The surface that this nanobody covered on its target, a bacterial DUF2190 family protein, was made of short strands flanked by loops. It offered exposed backbone for hydrogen bonding, a nonpolar patch and a rim of polar side chains.

Target sequence: MASGPAKFVQEGGSIDYTPGADVLVGAVVVQADLIGITQAPIKAGQLGSIAVTGVFDFNKAVGAGSAIPAGTLTYWDAAAQNATKNAAAGANKLIGKAVKATVDADTIVRVRLQQ

Starting nanobody: QVQLQESGGGLVQAGGSLRLSCAASGSSYGFGLMGWYRQAPGKEREFVAGIQIDGTPFYADSVKGRFTISRDNAKNTVYLQMNSLKPEDTAVYYCAVRLPGVVLSGGGDLDRMDYWGQGTQVTVSS

Modelled complex:
């Protein structure tokens, strides 16, 4: 079996992450187009990890037009700290797809990480 | 350690007003959704009002037009202005907050708050 130029490093459910500032557990970390979730607090300058796979419950905006149907591409609005179906022309980075339909009044949306 | 301190409860006559406050501390990263809930004797706890980090409020139908929620993000404090109070508003009022980011608690949507206060009594006499 011939190997290509790429080498396996790890399974990739989580990846290494060293934050520039202290981060909380459950933080949504944005690295350009990559979304990861901290599963423990990480101090500035210390090596930790972020989950890049899995299903997570995200805070969702409420109000008219905010419902996110199942299967909908769902984005992270870092300023509002909410998941939204609005890409905002790339300003909001893709989390993945909603796995359950929501209505306008819902404050939480369940999203499978997929970038 | 996150701590929530409610204040402003008390006894008031029907038609009167009260203003509740809840100061949240223990998170240098601030808080996400903040809200007020209430529990009358013999009843389940119910949602009253919530406010998103950007200041967008939302209310239970039973209090719309009478109650106003607001927040001061610099002080991590949420307020509930309660006007036109009725005897049926009598309850223990609880402040609750989420941390920013992913929701960590379980339960139904509005019951999934990460931290809860100890409550403040509001009594509306006729």
């Amino acid at each position: 079996m011939a190997s290509g130029p790429a080498k396996f490093v790890q399974e990739g459910g989580s990846i290494d992450y060293t934050p520039g500032a202290d981060v909380l557990v459950g933080a949504v970390v944005v690295q350009a187009d990559l979304i990861g979730i901290t599963q423990a607090p990480i101090k500035a300058g210390q090596l930790g990890s972020i989950a890049v796979t899995g299903v997570f419950d995200f805070n969702k905006a409420v109000g008219a037009g905010s419902a996110i149907p199942a299967g909908t591409l769902t984005y992270w609005d870092a300023a509002a700290q909410n998941a939204t179906k609005n890409a905002a022309a790339g300003a909001n980075k893709l989390i993945g797809k909603a796995v359950k339909a929501t209505v306008d009044a819902d404050t939480i949306v369940r999203v499978r990480l997929q970038q | 350690q996150v701590q929530l301190q409610e204040s402003g409860g008390g006894l008031v006559q029907a038609g009167g007003s009260l203003r509740l406050s809840c100061a949240a501390s223990g998170s240098s990263y601030g808080f996400g959704l903040m809200g007020w809930y209430r529990q009358a004797p013999g009843k389940e706890r119910e949602f009253v009002a919530g406010i998103q980090i950007d200041g967008t409020p939302f209310y239970a139908d039973s209090v719309k037009g009478r109650f106003t929620i607001s927040r001061d993000n610099a002080k991590n404090t949420v307020y509930l202005q309660m006007n036109s109070l009725k005897p049926e508003d009598t309850a223990v009022y609880y402040c609750a907050v989420r941390l920013p980011g992913v929701v960590l608690s379980g339960g139904g949507d509005l019951d999934r708050m990460d931290y809860w206060g100890q409550g403040t009594q509001v009594t509306v006499s006729s």

Residues are numbered sequentially along each chain, not by an antibody scheme. All structures and binding changes here were computed by a model, and none was measured.

At the start, the binder's CDR3 loop lay along the target strands, its backbone hydrogen-bonded to Gly26 and Asp57. CDR1 reached the target loop from Asp22 to Leu24, while CDR2 met the target's Ala61, Val62 and Ala80. Each step applied a set of swaps to the current lead, the best design up to that point.

## Step 1: Leu33, Gln52 and Arg112

With L33S, Q52Y and R112H, the binder was predicted to hold the target far more loosely. No reliable pose emerged, so only the old contacts offered clues. The binder's Leu33 had rested on target Thr107, its Gln52 had hydrogen-bonded to target Asn82, and its Arg112 had formed a salt bridge with target Asp57. Histidine, shorter and mostly uncharged, would struggle to replace that bridge. The starting design remained the lead.

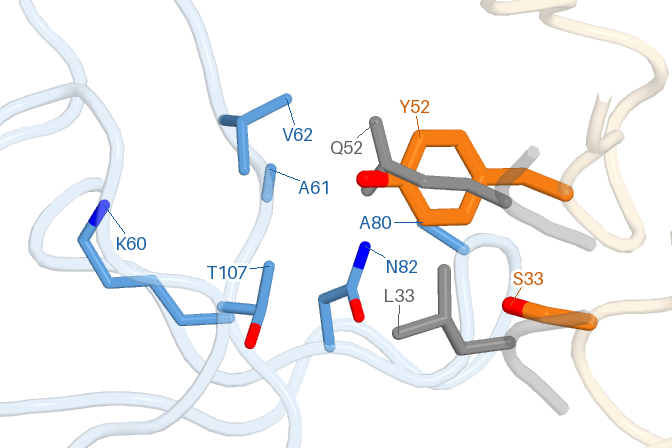
Q52Y and L33S near target Ala61, Val62, Asn82 and Thr107, with old side chains gray, new ones orange and target residues blue. The close-ups each come from a single predicted structure, whose polar contacts are dashed; only those that persist from model to model count as bonds in the text.

## Step 2: Arg98, Pro100 and Arg112

For R98E, P100R and R112K, predicted affinity was far lower than the lead's, and the complex could not be modelled with confidence. In CDR3, Arg98 had hydrogen-bonded to the target's Asn59 and Thr107, including the latter's backbone, and Pro100 had touched target Gln81. Glutamate cannot donate hydrogen bonds as arginine does, a plausible cost, although the three swaps were not separated.

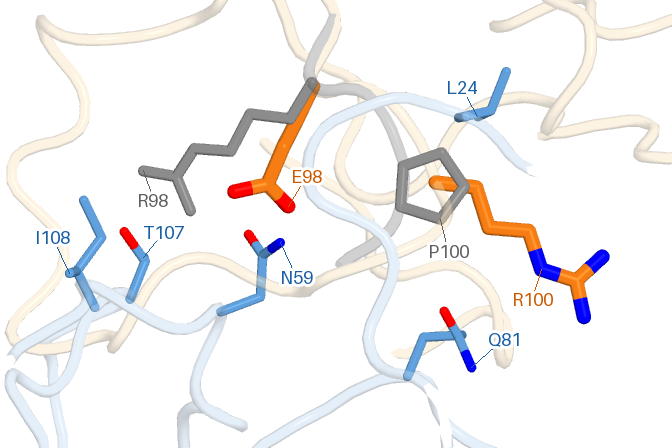
R98E and P100R, laid onto the earlier design's pose, with target Leu24, Asn59, Gln81, Thr107 and Ile108.

## Step 3: Gln52, Val103 and Arg112

Once Q52M, V103I and R112D were made, binding was expected to decrease sharply. The placement of the variant was uncertain. Aspartate at binder position 112 would face the like charge of target Asp57, and methionine would give up the amide of Gln52. Isoleucine also added bulk where the binder's Val103 had fitted against target Asp57, Asn59 and Ile108.

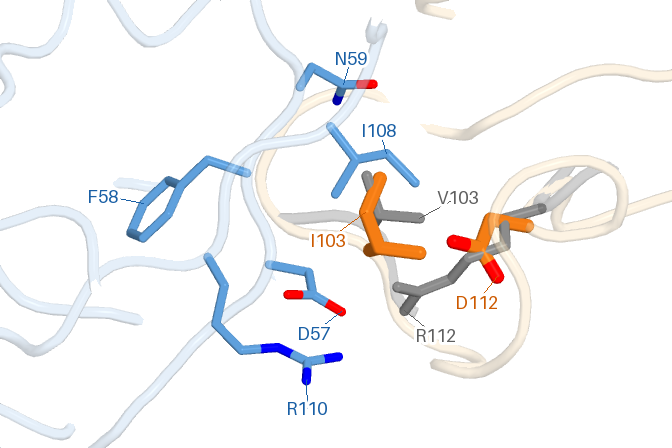
V103I and R112D with target Asp57, Phe58, Asn59, Ile108 and Arg110.

## Step 4: Tyr29, Phe58, Gly101 and Leu110

The variant carrying Y29S, F58L, G101I and L110F looked like a much worse binder in the model, and it had no dependable pose. It shed the binder's aromatic rings at position 29, against target Asp22 to Leu24, and at 58, against target Val62 and Thr107. It also enlarged Leu110 and put a branched side chain on Gly101, whose backbone had bonded to target Asn59. Any of these could have contributed.

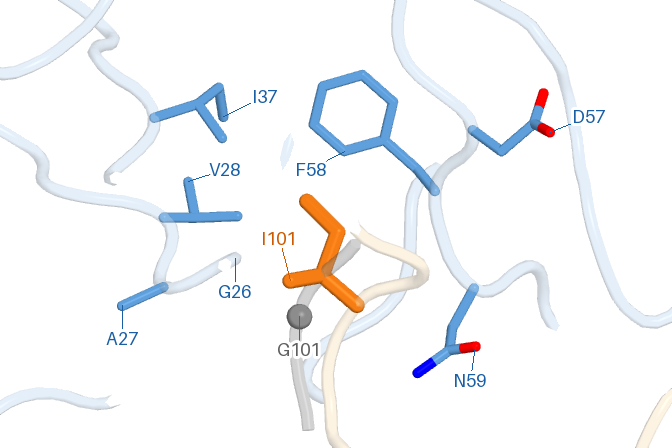
G101I with target Gly26, Ala27, Val28, Ile37 and Asn59.

## Step 5: Ser27, Leu99, Gly101 and Leu104

Making S27M, L99G, G101L and L104I sent predicted binding down. The binder's Met27 gained packing on target Leu24, and Gly99, like the leucine before it, only grazed target Asn59. Leu101 touched target Gly26 but lost the backbone bond to Asn59, while Ile104 no longer held target Val25. The binder's Val102 and Val103 also slipped from target Ile37 and Ile108, suggesting a less well seated CDR3. The lead was kept.

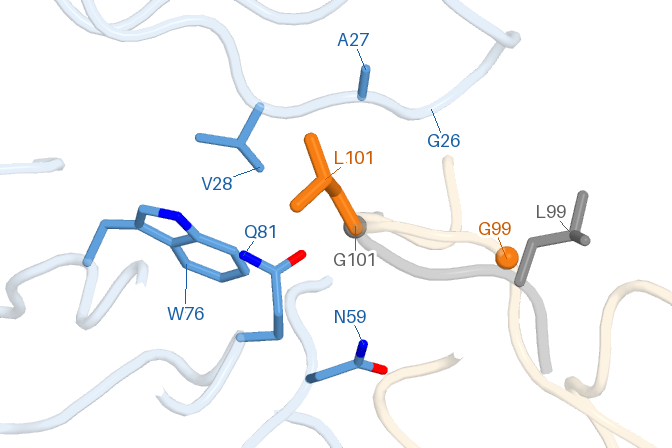
G101L and L99G with target Gly26, Val28, Asn59, Trp76 and Gln81.

## Step 6: Leu33 and Asp109

It would seem from the prediction that L33E and D109L left affinity far lower. The model settled on no convincing pose. Although the binder's Asp109 had sat near the like-charged target Asp106, it had hydrogen-bonded to Thr107 and the backbone of Ile108, which a leucine side chain cannot do. Glutamate at binder position 33 meanwhile put a charge where leucine had covered target Thr107.

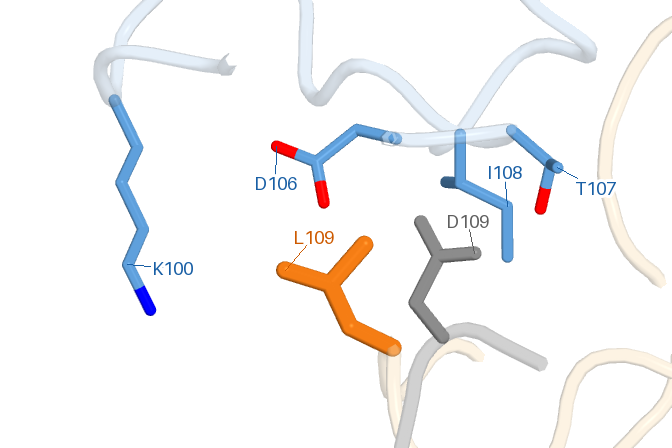
D109L with target Lys100, Asp106, Thr107 and Ile108.

## Step 7: Tyr29, Asp54, Val102 and Leu110

With Y29H, D54N, V102I and L110P, the binder was predicted to hold the target more tightly. Its Ile102 kept the backbone pairing with target Gly26 and the packing on Ile37 and Phe58, and now reached Phe56 as well. The extra carbon may have filled this nonpolar patch better, though it was not tested alone.

The binder's His29 kept the backbone bond to target Asp22 but not the one to Val23. Asn54 made no lasting contact, and Pro110 gave up target Thr107. Elsewhere, the binder's Gln52 gained a bond to the backbone of target Lys60. This variant became the current lead.

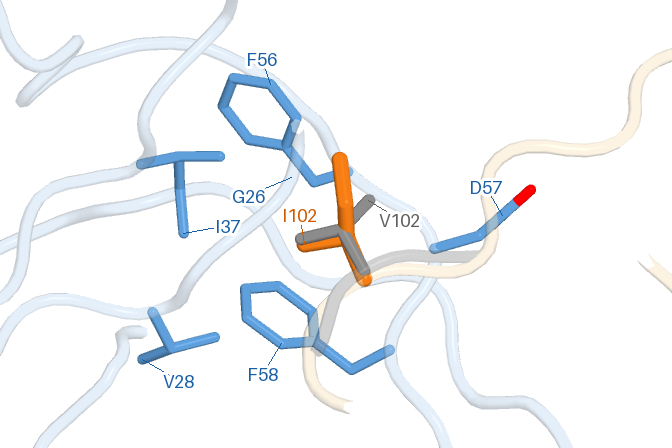
V102I with target Gly26, Val28, Ile37, Phe56 and Phe58.

## Step 8: Ile53, Pro57 and Gly106

For I53R, P57A and G106R, predicted affinity was higher than the lead's. In CDR2, Ile53 had touched only target Ala80, whereas the longer arginine lay against both Ala80 and Gln81. Binder positions 57 and 106 had no steady contact before or after. The added reach is thus the visible explanation, but effects on loop shape could not be excluded. All three swaps were carried forward.

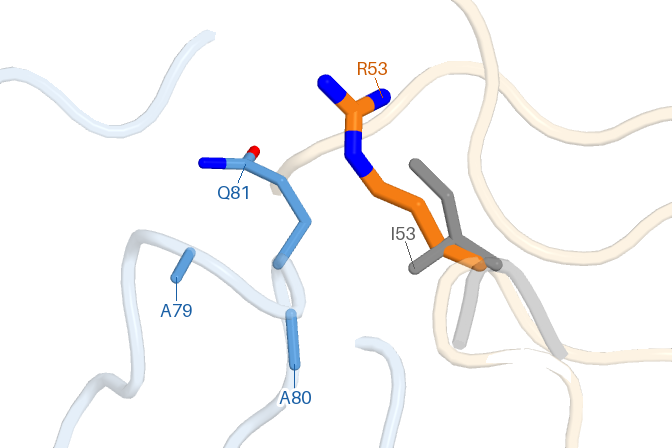
I53R with target Ala79, Ala80 and Gln81.

## Step 9: Gly32, Arg53, Ile102 and Val103

Once G32W, R53I, I102V and V103I were introduced, binding was expected to fall steeply. The binder's Trp32 made extensive new contact with target Asn59 to Ala61 and Ala80 to Asn82. However, Ile53 scarcely reached target Ala80, Leu33 lost target Thr107, and Gln52 lost target Lys60 and Val62. Binder positions 102 and 103 kept their backbone pairing. The large indole may have gained its contacts by displacing its neighbours, and the lead stayed unchanged.

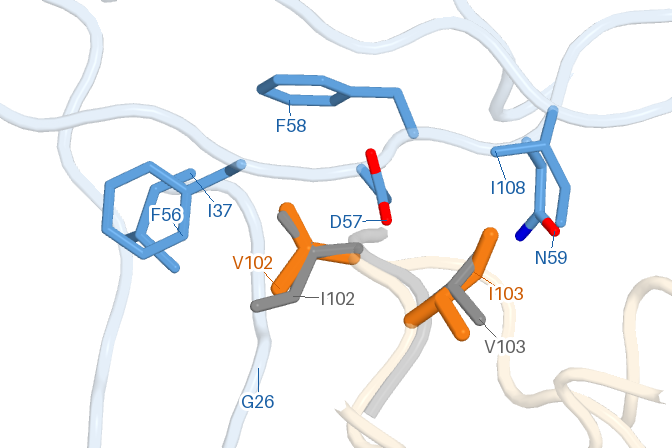
I102V and V103I with target Gly26, Ile37, Phe56, Asp57, Phe58 and Ile108.

## Step 10: Gly101 and Arg112

The G101Y and R112K variant looked like a far weaker binder in the model. Its Tyr101 spread over target Gly26 to Val28, Trp76 and Gln81 and stayed bonded to Asn59, but lost the backbone bond that glycine had made to Gln81. Lys112 still touched target Ile108, yet formed no salt bridge with Asp57 despite its positive charge. The lost polar links probably outweighed the new packing.

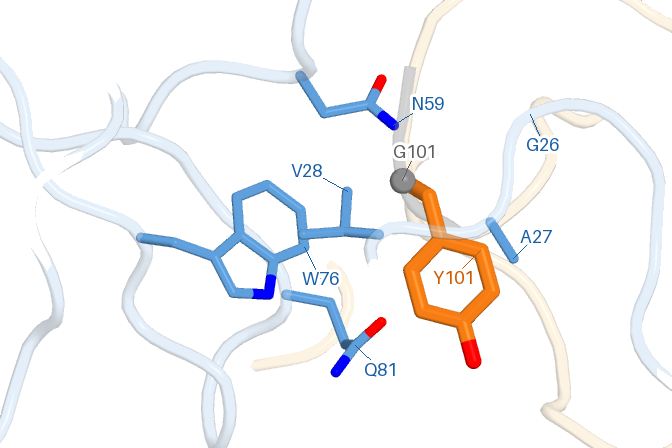
G101Y with target Gly26, Ala27, Val28, Asn59, Trp76 and Gln81.

## Step 11: Ser27, His29, Arg53 and Arg112

Making S27L, H29W, R53A and R112Y lowered predicted binding. In CDR1, Leu27 settled on target Leu24, and Trp29 on Asp22 and Leu24, firming up light contacts. Against that, the binder's Ala53 only brushed target Ala80 and Gln81, and Tyr112 kept target Ile108 without the salt bridge. The binder's Pro100 and Gly101 also let go of target Gln81. Better CDR1 packing apparently did not repay these losses.

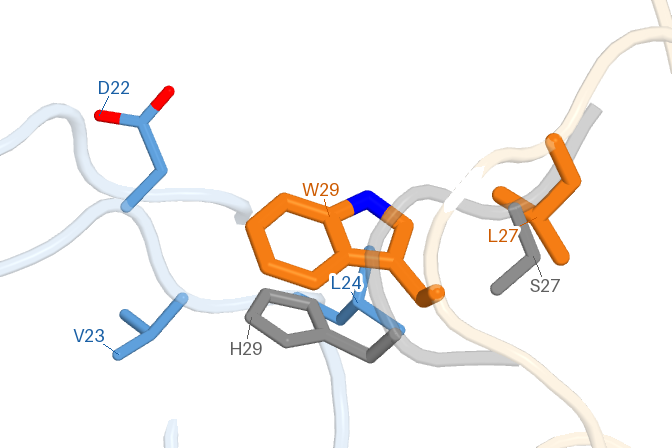
H29W and S27L, with the old binder laid onto the new pose, near target Asp22, Val23 and Leu24.

## Step 12: Ser27 and Thr56

It would seem from the prediction that S27T and T56V left affinity higher. Both lay at the edge of the interface, where binder position 27 skimmed target Leu24 and position 56 skimmed target Val62, before and after. The binder's Val103 gained contact with target Phe58, but the contacts did not clearly explain the improvement. This variant became the current lead.

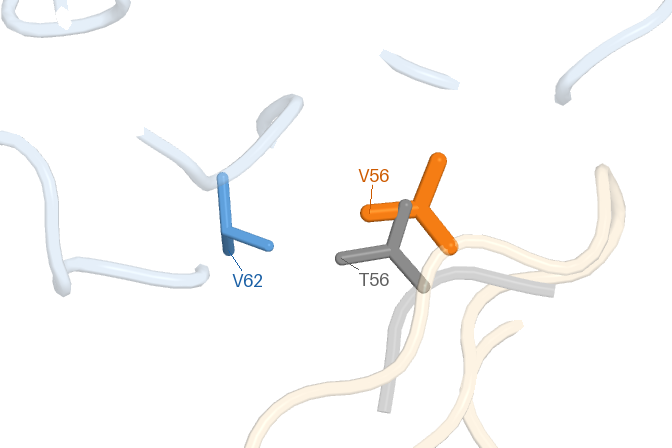
T56V with target Val62.

## Step 13: His29, Arg53 and Gly101

With H29Y, R53H and G101N, the binder was predicted to hold the target much more loosely. Its Tyr29 kept target Leu24 but lost Asp22, and His53 kept target Gln81 but lost Ala80. Asn101 lay against target Ala27, Val28 and Trp76 and stayed bonded to Asn59, while the backbone bond to Gln81 disappeared. Polar and nonpolar replacements for Gly101 had now all appeared in poorer designs, hinting that the loop sat best without a side chain there.

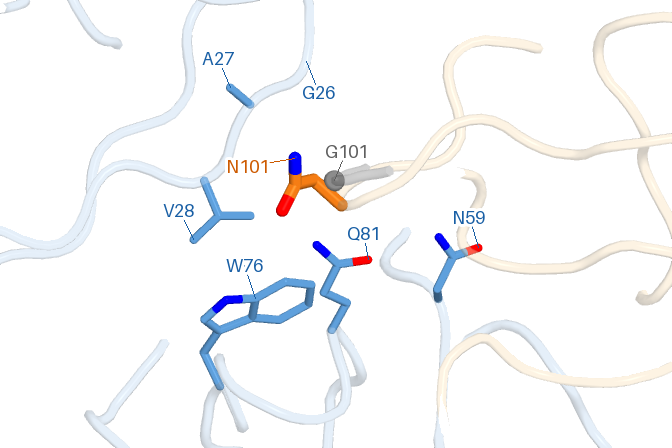
G101N with target Gly26, Ala27, Val28, Asn59, Trp76 and Gln81.

## Step 14: Ile102 and Val103

For I102V and V103I, predicted affinity was lower than the lead's. The pair in effect moved a single carbon from one binder position to the next. Both residues kept their backbone bonds and target partners, so the contacts did not account for the decline. A finer difference in fit may have favored isoleucine on the target's Ile37, Phe56 and Phe58, with the smaller valine beside it.

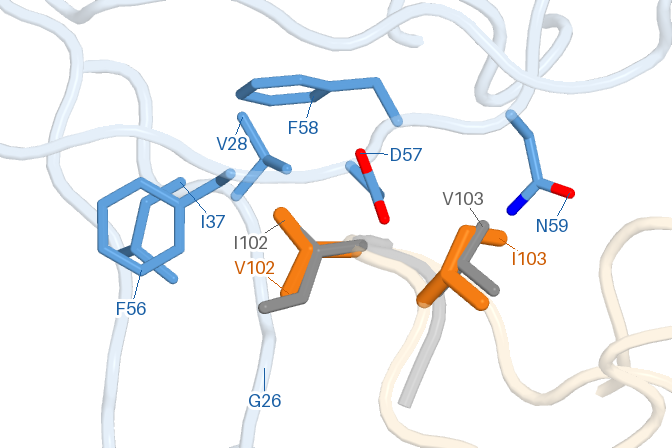
I102V and V103I with target Gly26, Ile37, Phe56, Asp57, Phe58 and Asn59.

## Step 15: Leu33, Arg53, Arg98 and Leu104

Once L33T, R53E, R98I and L104F were made, binding was expected to drop far below the lead's. No trustworthy pose was found. Isoleucine at binder position 98 could not supply the arginine's bonds to target Asn59 and Thr107. The other swaps shortened Leu33 beside that same threonine, reversed the charge facing target Ala80 and Gln81, and added a ring near target Val25, so the cause could not be narrowed down.

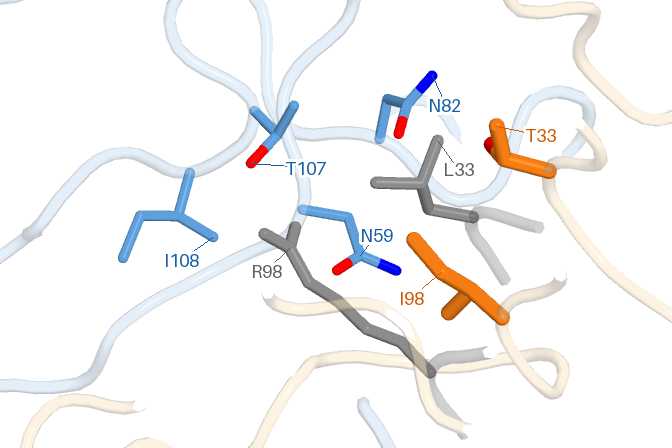
R98I and L33T with target Asn59, Asn82, Thr107 and Ile108.

## Step 16: Arg98 and Arg106

The R98L and R106Y variant looked like a much poorer binder in the model, and its position on the target was unresolved. The binder's Arg106 had only just touched target Val25, whereas Arg98 had linked target Asn59 and Thr107 while resting on Ile108. Losing those hydrogen bonds was the likelier cause, consistent with the glutamate and isoleucine variants at 98.

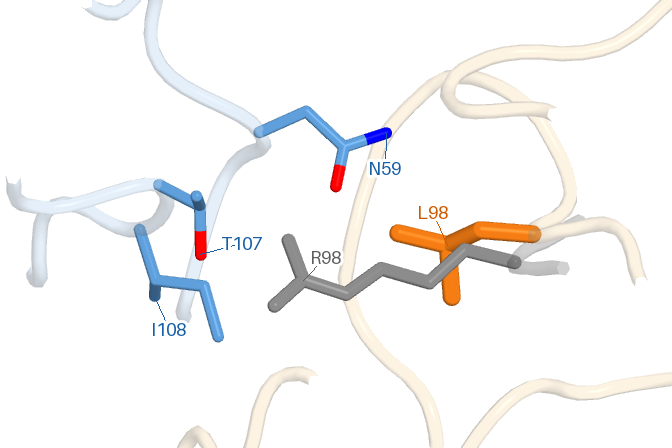
R98L with target Asn59, Thr107 and Ile108.

## Step 17: Arg53 and Phe58

Making R53Q and F58S sent predicted binding down sharply. The binder's Gln53 kept target Gln81 but lost Ala80. Its Phe58 had spanned target Val62 and Thr107, whereas serine barely reached Val62. In CDR3, Gly101 lost its bond to target Gln81 and Val103 lost its packing on the target's own Phe58, suggesting that weaker CDR2 contact unsettled the neighbouring loop. The lead was retained.

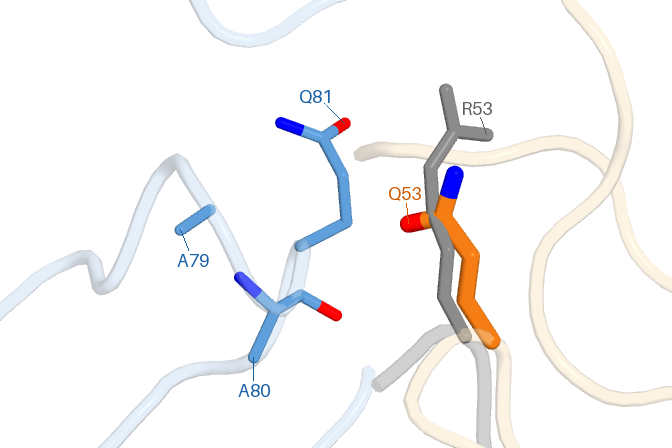
R53Q with target Ala79, Ala80 and Gln81.

## What the target wanted

The best design was the lead from step 12, predicted to bind far better than the start and with a confidently modelled interface. It carried S27T, Y29H, I53R, D54N, T56V, P57A, V102I, G106R and L110P.

Final nanobody: QVQLQESGGGLVQAGGSLRLSCAASGTSHGFGLMGWYRQAPGKEREFVAGIQRNGVAFYADSVKGRFTISRDNAKNTVYLQMNSLKPEDTAVYYCAVRLPGIVLSRGGDPDRMDYWGQGTQVTVSS

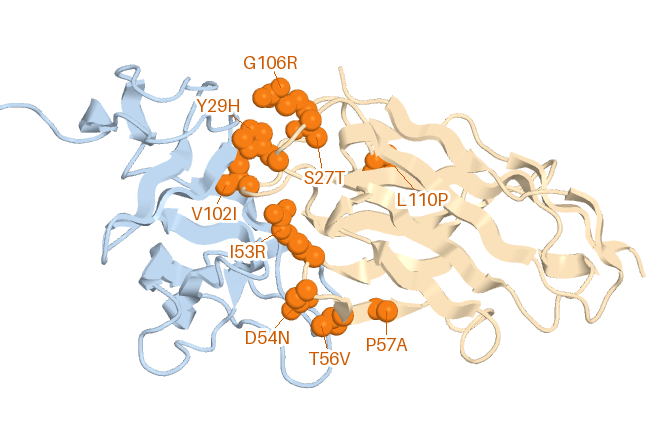
The whole final complex, with the target pale blue, the binder pale orange and side chains that differ from the start as orange spheres.

The predictions favored a CDR3 laid closely along the target strands. That meant glycine at binder position 101, bonding to target Asn59 and Gln81; isoleucine at 102, paired with target Gly26 and covering Ile37, Phe56 and Phe58; and valine at 103, paired with target Asp57. Arginines flanked this stretch, with Arg98 donating hydrogen bonds to target Asn59 and Thr107, and Arg112 bridging to target Asp57.

Around that core, the predictions favored a long side chain at binder position 53, with arginine spanning target Ala80 and Gln81. They also favored keeping the binder's polar Gln52 by target Lys60 to Val62, its aromatic Phe58 over target Val62, and its nonpolar Leu33 on target Thr107. Histidine at 29 served at the edge, beside target Asp22 and Leu24.

They disfavored designs that put a side chain at binder position 101, added bulk at 32 or 103, replaced Arg98 or Arg112, or made Asp109 nonpolar. Since swaps always came in groups, these single-position preferences remain inferences. The recurring pattern was that extra packing did not improve predicted binding when it came with the loss of an established hydrogen bond or salt bridge in the core of the interface.